# Mutations in a nanobody against Fulvivirga thiamine pyrophosphokinase

The surface covered by this nanobody, on thiamine pyrophosphokinase from Fulvivirga, comprised an exposed strand edge and neighbouring helices bearing aromatic side chains, with charged residues at the rim. All structures and binding outcomes here were computed, and none was measured.

Target sequence: MSSHHIVRDEQEPALLLLNQDYSTDLLGNLLEWSPTVIIDSEIANAVGNGGFKVDIVIGTEKKLVEAKGFLQAQEPVKYLSKNESDDSFLQALYYLSAANYKAINVLADINDKYVNESQPFLPKLTIVFYGDGYKWYFVKDATFKKWLKAGQKIKLFDTGLLTDYKNLKENKSELIVVQDGQAELSVTTPGFWLGETI

Starting nanobody: DVQLVESGGGLVQAGGSLGLSCAASGTISEIIVMGWYRQAPGKQREMVATSLNEDDNLYADSAKGRFTISRDNAKNTVYLQMNSLKPEDTAVYYCNYWMFPSEYYMKFYWGQGTQVTVSS

The predicted pose of the binder on its target:
Amino acid sequence: MSSHHIVRDEQEPALLLLNQDYSTDLLGNLLEWSPTVIIDSEIANAVGNGGFKVDIVIGTEKKLVEAKGFLQAQEPVKYLSKNESDDSFLQALYYLSAANYKAINVLADINDKYVNESQPFLPKLTIVFYGDGYKWYFVKDATFKKWLKAGQKIKLFDTGLLTDYKNLKENKSELIVVQDGQAELSVTTPGFWLGETI
Amino acid sequence: DVQLVESGGGLVQAGGSLGLSCAASGTISEIIVMGWYRQAPGKQREMVATSLNEDDNLYADSAKGRFTISRDNAKNTVYLQMNSLKPEDTAVYYCNYWMFPSEYYMKFYWGQGTQVTVSS
Repeated sequence: MSSHHIVRDEQEPALLLLNQDYSTDLLGNLLEWSPTVIIDSEIANAVGNGGFKVDIVIGTEKKLVEAKGFLQAQEPVKYLSKNESDDSFLQALYYLSAANYKAINVLADINDKYVNESQPFLPKLTIVFYGDGYKWYFVKDATFKKWLKAGQKIKLFDTGLLTDYKNLKENKSELIVVQDGQAELSVTTPGFWLGETI
Repeated sequence: DVQLVESGGGLVQAGGSLGLSCAASGTISEIIVMGWYRQAPGKQREMVATSLNEDDNLYADSAKGRFTISRDNAKNTVYLQMNSLKPEDTAVYYCNYWMFPSEYYMKFYWGQGTQVTVSS
């Protein structure tokens, strides 16, 4: 019988750190689930003695050699090489999908490149970005409905998709919940990326 | 050392079909992911189809419904069956494999490419 708690298997969300620009409180909350921790080799020096276990490092072969120097106390660690044409985010998506993970939390700002790279994986893998003060995820519907508190902020990654909304008011690129209760919005596509304040 | 060799490329008329194969040779470790990418002149290399494991595949939108990836683990070979070919499918096609040469390392290998040309 395993000594780890019952939610620790390949079905737990993995945690991918792509940069050093993250809240310690957010990181601590995400680490409470004892996730598989994956880092980009470029940040191995910064996180190597950060007080949490690193399980996987992704980088070019040269960068992996350097990361080993910073992570000696962390053994065992897996080292995943990548080609110059791939980034560590895409590499992590391939690995996790092949290893039958169903979800990944990514500490990084969402951007066009990551959105495009995510697209083939969305049927099989739930991808959440934590960056810029928002939790970003893909809504597999043209409508979003959720109970939210007044003053809470949400965003669309592509603001041009918005067609209608209820219990929300526009403020520049954000939508602000007007009153406690169900907030709703609709878009032109069958799915879209949504950000909620964290 | 590992070498990936693509074969099956060539010239075909629009609407036709072509089967590609890619075999790995050399010191072969456990192969987990096998895939096909392509690069048209002046464009970035793009994923076409990937076999993540035995029955779990990814396809680019441009390939869905027309292309089928399959693998033969006993022969360390991945296949791409391409049907209903269009001129925009013209590209150099590359296979790529992920292998575990040791317990704690995974490496990513590319073939040299095979040309597919679809005439209108």

Numbering is sequential along each chain, rather than by an antibody scheme. At the start, the binder's CDR3 paired its backbone with target Y79 and S81, while CDR2 and the framework lay against target Y94, P120, F121 and K124. Each trial mutated the baseline, meaning the best binder so far.

## Trial 1: W98→L

W98→L came out ahead in the prediction and became the baseline. The CDR3 tryptophan had rested on target Y94 and Y95, whereas leucine only grazed target L80. Binder Y105 and K107 gained contacts with target S81, and binder F108 with L80, so the smaller side chain may have let the loop settle against the strand.

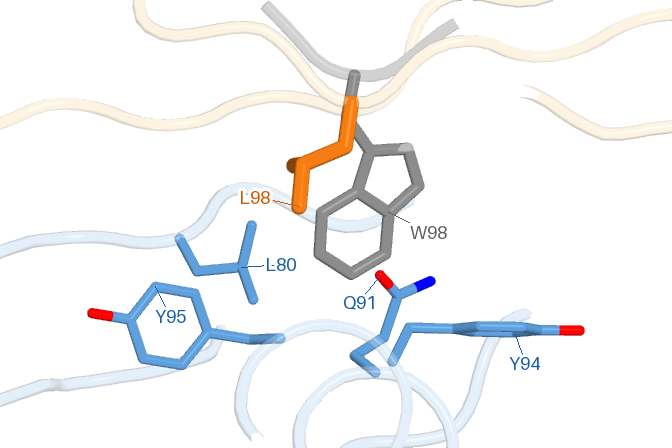
W98→L beside target L80, Y94 and Y95, with the old side chain gray, the new one orange and target residues blue. These views use one predicted model apiece and draw its polar contacts as dashes; only those that persist from model to model count as bonds in the text.

## Trial 2: N53→Y + L58→F + F108→S

N53→Y + L58→F + F108→S was far inferior by the score. In CDR2, Y53 found no stable partner and F58 added contact with target P120. In CDR3, serine gave up the phenylalanine's packing against target L80, Q91 and Y94. Uncovering that largely nonpolar patch was a plausible cost.

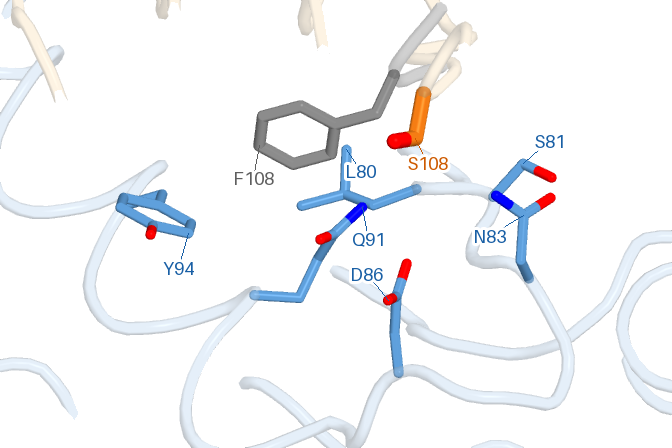
F108→S with target L80, Q91 and Y94.

## Trial 3: I32→V + F100→N + Y105→S

With I32→V + F100→N + Y105→S, the design came out far behind in the prediction. Binder Y105 had hydrogen-bonded to target E61 and S81 and lain against Y79; serine, probably too short for this, only brushed Y79. Binder position 100 also lost target H5, while position 32 in CDR1 changed little.

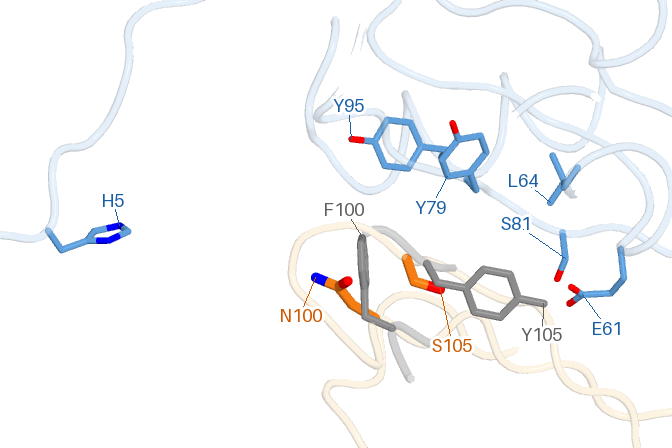
Y105→S and F100→N with target H5, E61, Y79 and S81.

## Trial 4: L52→Y + Y105→V + F108→Y

L52→Y + Y105→V + F108→Y was much inferior by the score. The original residues had touched target S97, the strand and the L80/Y94 patch, respectively. The variant could not be placed reliably on the target, so its contacts offered no explanation.

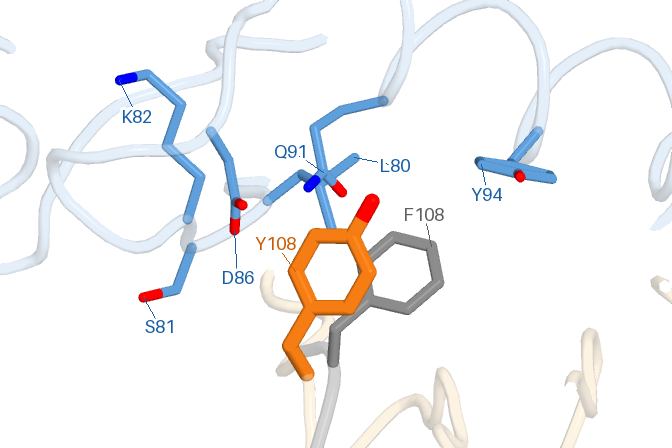
F108→Y, laid onto the earlier design's pose, near target L80, Q91 and Y94.

## Trial 5: E30→R + D56→T + F100→L

The prediction put E30→R + D56→T + F100→L far behind. Neutral threonine gave up the CDR2 salt bridge to target K124. Binder R30 and L100 both lost touch with the target's N-terminal residues. No single loss could be assigned the blame.

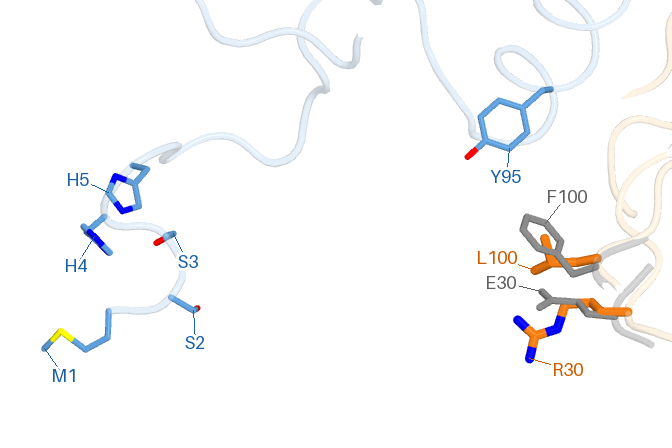
E30→R and F100→L with target M1 through H5.

## Trial 6: M106→A

M106→A came out behind in the prediction. Alanine kept the backbone hydrogen bonds to target Y79 and S81 but lost methionine's packing on L80 and Y95. Binder F108 also left target L80. Binder I32 and F100 reached target Y95, apparently without making up for the missing hydrophobic side chain.

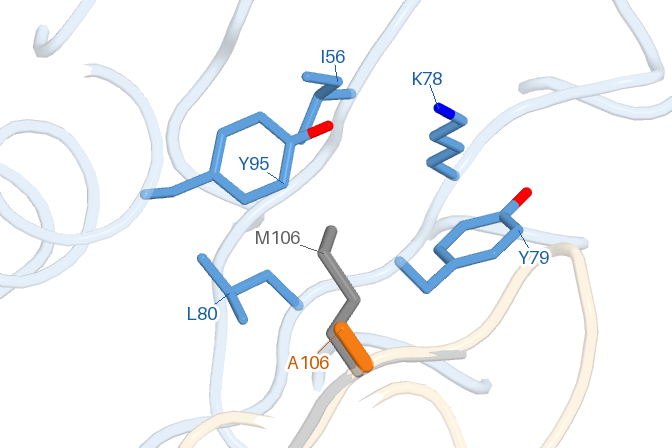
M106→A with target Y79, L80 and Y95.

## Trial 7: Y104→M + Y105→V + M106→L

By the score, Y104→M + Y105→V + M106→L was far inferior. Backbone pairing survived, and leucine still touched target L80 and Y95. However, valine could not make tyrosine's hydrogen bonds to target E61 and S81, M104 lost target K78, and binder F108 lost L80. Strand pairing alone seemed insufficient.

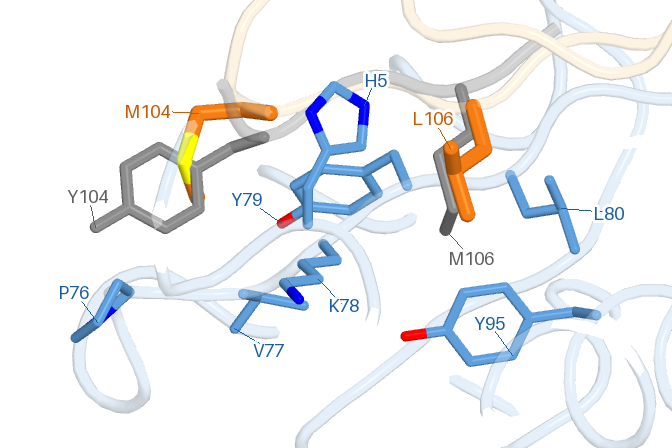
M106→L and Y104→M with target P76, K78, L80 and Y95.

## Trial 8: D56→T + F100→L + M106→A

D56→T + F100→L + M106→A finished behind in the prediction. Threonine touched target K124 without a salt bridge, leucine lost target H5, and alanine lost target L80 and Y95. New contacts elsewhere, including a hydrogen bond from binder T50 to target Y94, evidently did not compensate.

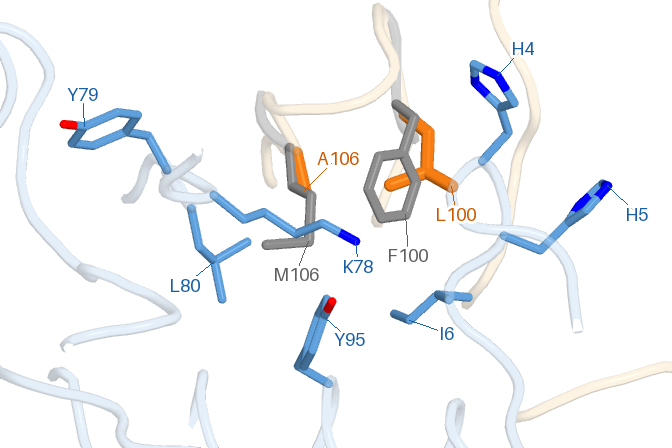
M106→A and F100→L with target H5, L80 and Y95.

## Trial 9: L58→M + F100→L + Y104→F

L58→M + F100→L + Y104→F proved inferior by the score. Flexible methionine reached target Y94 and K124 as well as F121. However, binder L100 lost target H5, and F104 lost target K78 while keeping P76 and its backbone bond. The contacts did not single out a cause.

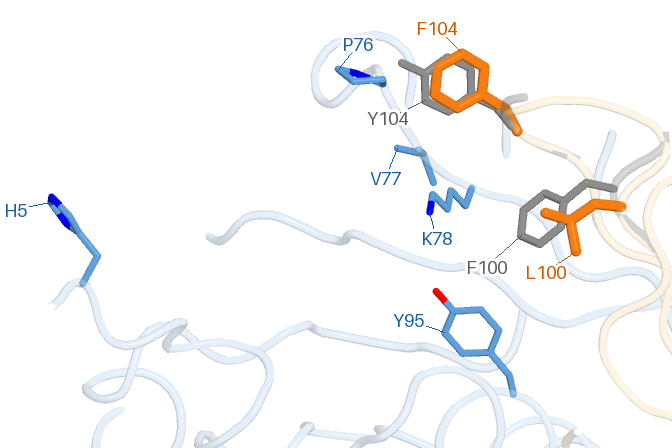
Y104→F and F100→L with target H5, P76 and K78.

## Trial 10: M106→V

M106→V came out far behind in the prediction, although valine kept the backbone bonds and touched target K78, L80 and Y95. Binder Y105 lost its hydrogen bond to target S81, and binder F108 lost L80. A short, branched side chain may have seated the loop differently, at its neighbours' expense.

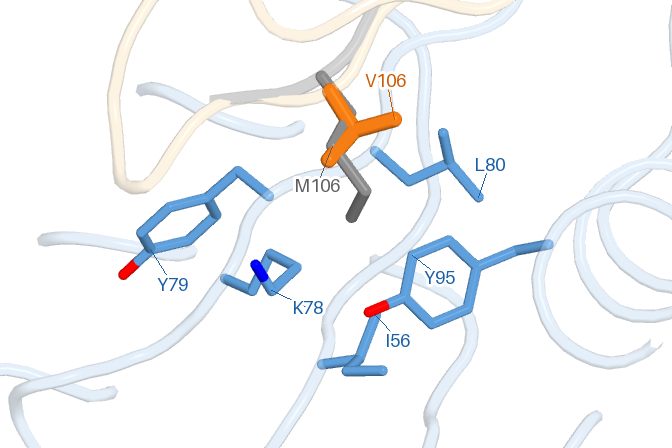
M106→V with target K78, L80 and Y95.

## Trial 11: E30→R + N53→S + F100→E

E30→R + N53→S + F100→E was superior by the score, and all three mutations entered the baseline. Binder R30 and S53 had no lasting target contact. Position 100 traded target H5 for a light touch on K78, where a negative charge may have suited the lysine. Binder M106 also gained target K78, and binder L52 regained A98, though Y105 lost its bond to target S81.

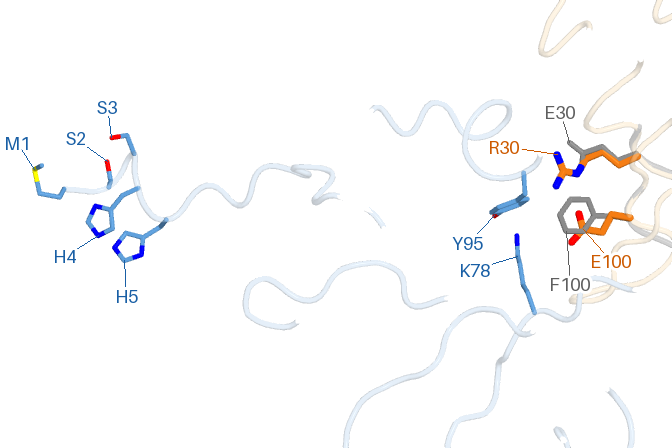
E30→R and F100→E with the target's N-terminal residues and K78.

## Trial 12: D56→K + Y104→V + Y105→H

D56→K + Y104→V + Y105→H fell far behind in the prediction. Lysine gave up target K124, a like charge, and hydrogen-bonded to target N100 and the S97 backbone instead. Valine lost the tyrosine's packing along target P76 to K78, and histidine lost E61 and S81. Thinner coverage of the strand probably contributed.

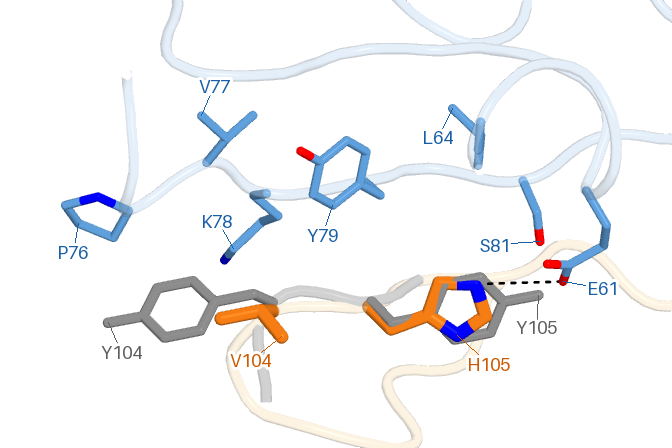
Y104→V and Y105→H with target E61, P76, K78 and S81.

## Trial 13: D56→S + P101→L + M106→A

D56→S + P101→L + M106→A was inferior by the score. Serine replaced the salt bridge to target K124 with a hydrogen bond, and binder position 101 stayed out of contact. Alanine shed target K78, L80 and Y95, a likely cost given trial 6.

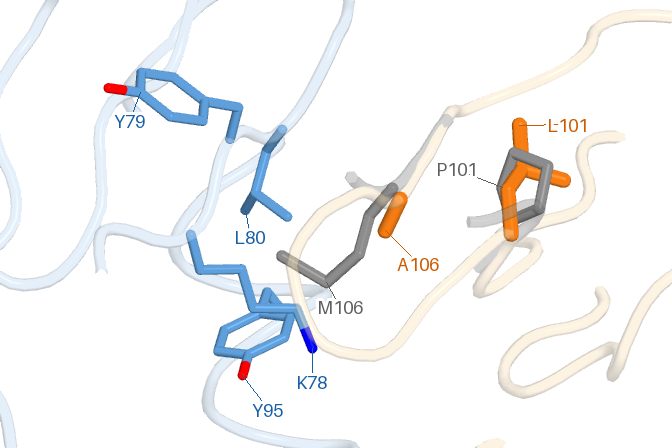
M106→A and P101→L with target K78, L80 and Y95.

## Trial 14: D56→S + N57→H + M106→A

In the prediction, D56→S + N57→H + M106→A came out behind. Serine again hydrogen-bonded to target K124, which the new CDR2 histidine only skimmed. Alanine's lost packing on target K78, L80 and Y95 remained the likeliest explanation.

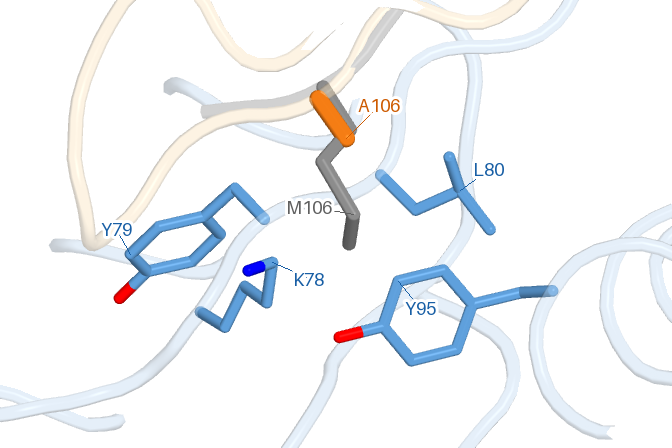
M106→A with target K78, Y79, L80 and Y95.

## Trial 15: S29→R + D56→S + M99→I

S29→R + D56→S + M99→I came out ahead in the prediction and was carried forward whole. Serine hydrogen-bonded to target K124, so the salt bridge appeared dispensable. Binder positions 29 and 99 made no stable target contact, but binder I32 and V33 now lay against target Y95 and Y94, respectively, while Y37 lost packing there. The gain may have been indirect, through CDR1.

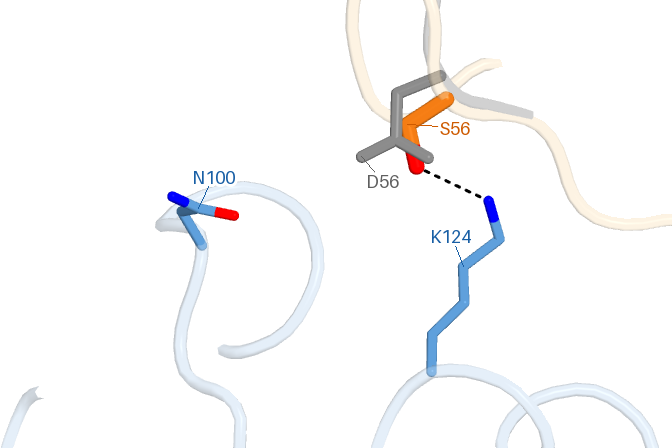
D56→S with target N100 and K124.

## Trial 16: M106→A

On this baseline, M106→A was far inferior by the score. Backbone pairing held, but packing on target K78, L80 and Y95 vanished, and binder F108 lost L80. The larger penalty than in trial 6 suggested that the design now relied more on methionine.

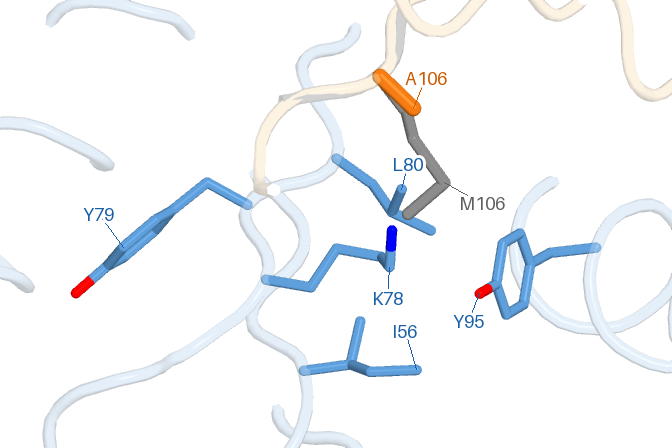
M106→A with target I56, K78, L80 and Y95.

## Trial 17: L52→K + Y104→S + K107→T

L52→K + Y104→S + K107→T came out about level in the prediction, leaving the baseline in place. Lysine gave up leucine's packing on target S97 and A98, serine lost target P76 and the Y79 backbone bond, and threonine kept S81. The binder shifted, and its framework Q44 bonded to the backbone of target N116, so new contacts may have offset the losses.

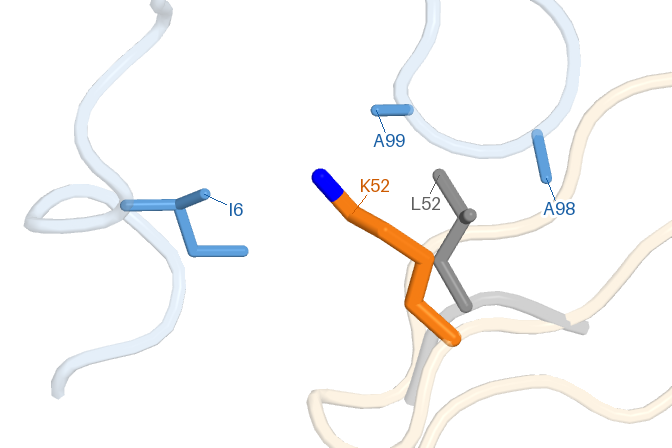
L52→K near target A98 and A99, with the old binder laid onto the new pose.

## The resulting design

The best design overall came from trial 15 and carried S29→R + E30→R + N53→S + D56→S + W98→L + M99→I + F100→E. It was far superior to the start by the score, with a confidently modelled interface. There, binder E100 formed a salt bridge with target K78, although binder R30 placed a like charge near that lysine.

Final nanobody: DVQLVESGGGLVQAGGSLGLSCAASGTIRRIIVMGWYRQAPGKQREMVATSLSEDSNLYADSAKGRFTISRDNAKNTVYLQMNSLKPEDTAVYYCNYLIEPSEYYMKFYWGQGTQVTVSS

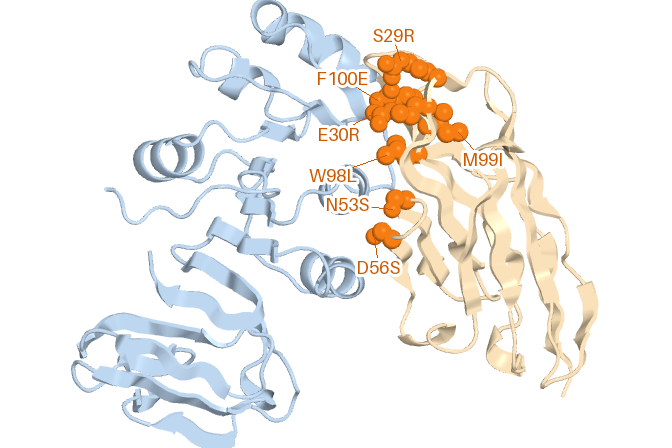
The final complex, with the target pale blue, the binder pale orange and side chains that differ from the start as orange spheres.

## What this target wants from a binder

The predictions favored a CDR3 paired with the backbone of target Y79 and S81, with long, unbranched methionine at binder 106 covering target K78, L80 and Y95. Alanine and valine there each fared worse as single mutations. At binder 98, leucine was preferred to bulky tryptophan.

Evidence from combined mutations was less direct. It favored tyrosine at binder 105 to reach target E61 and S81, and phenylalanine at 108 against target L80, Q91 and Y94. At the rim, it was consistent with glutamate at binder 100 facing target K78 and serine at 56 facing target K124. The best model also kept binder Y37 and T50 on target Y94, and nonpolar M47 and L58 on target P120 and F121.

The changes to avoid, by these predictions, were replacing binder Y105, M106 or F108, especially with short side chains, even where backbone pairing survived.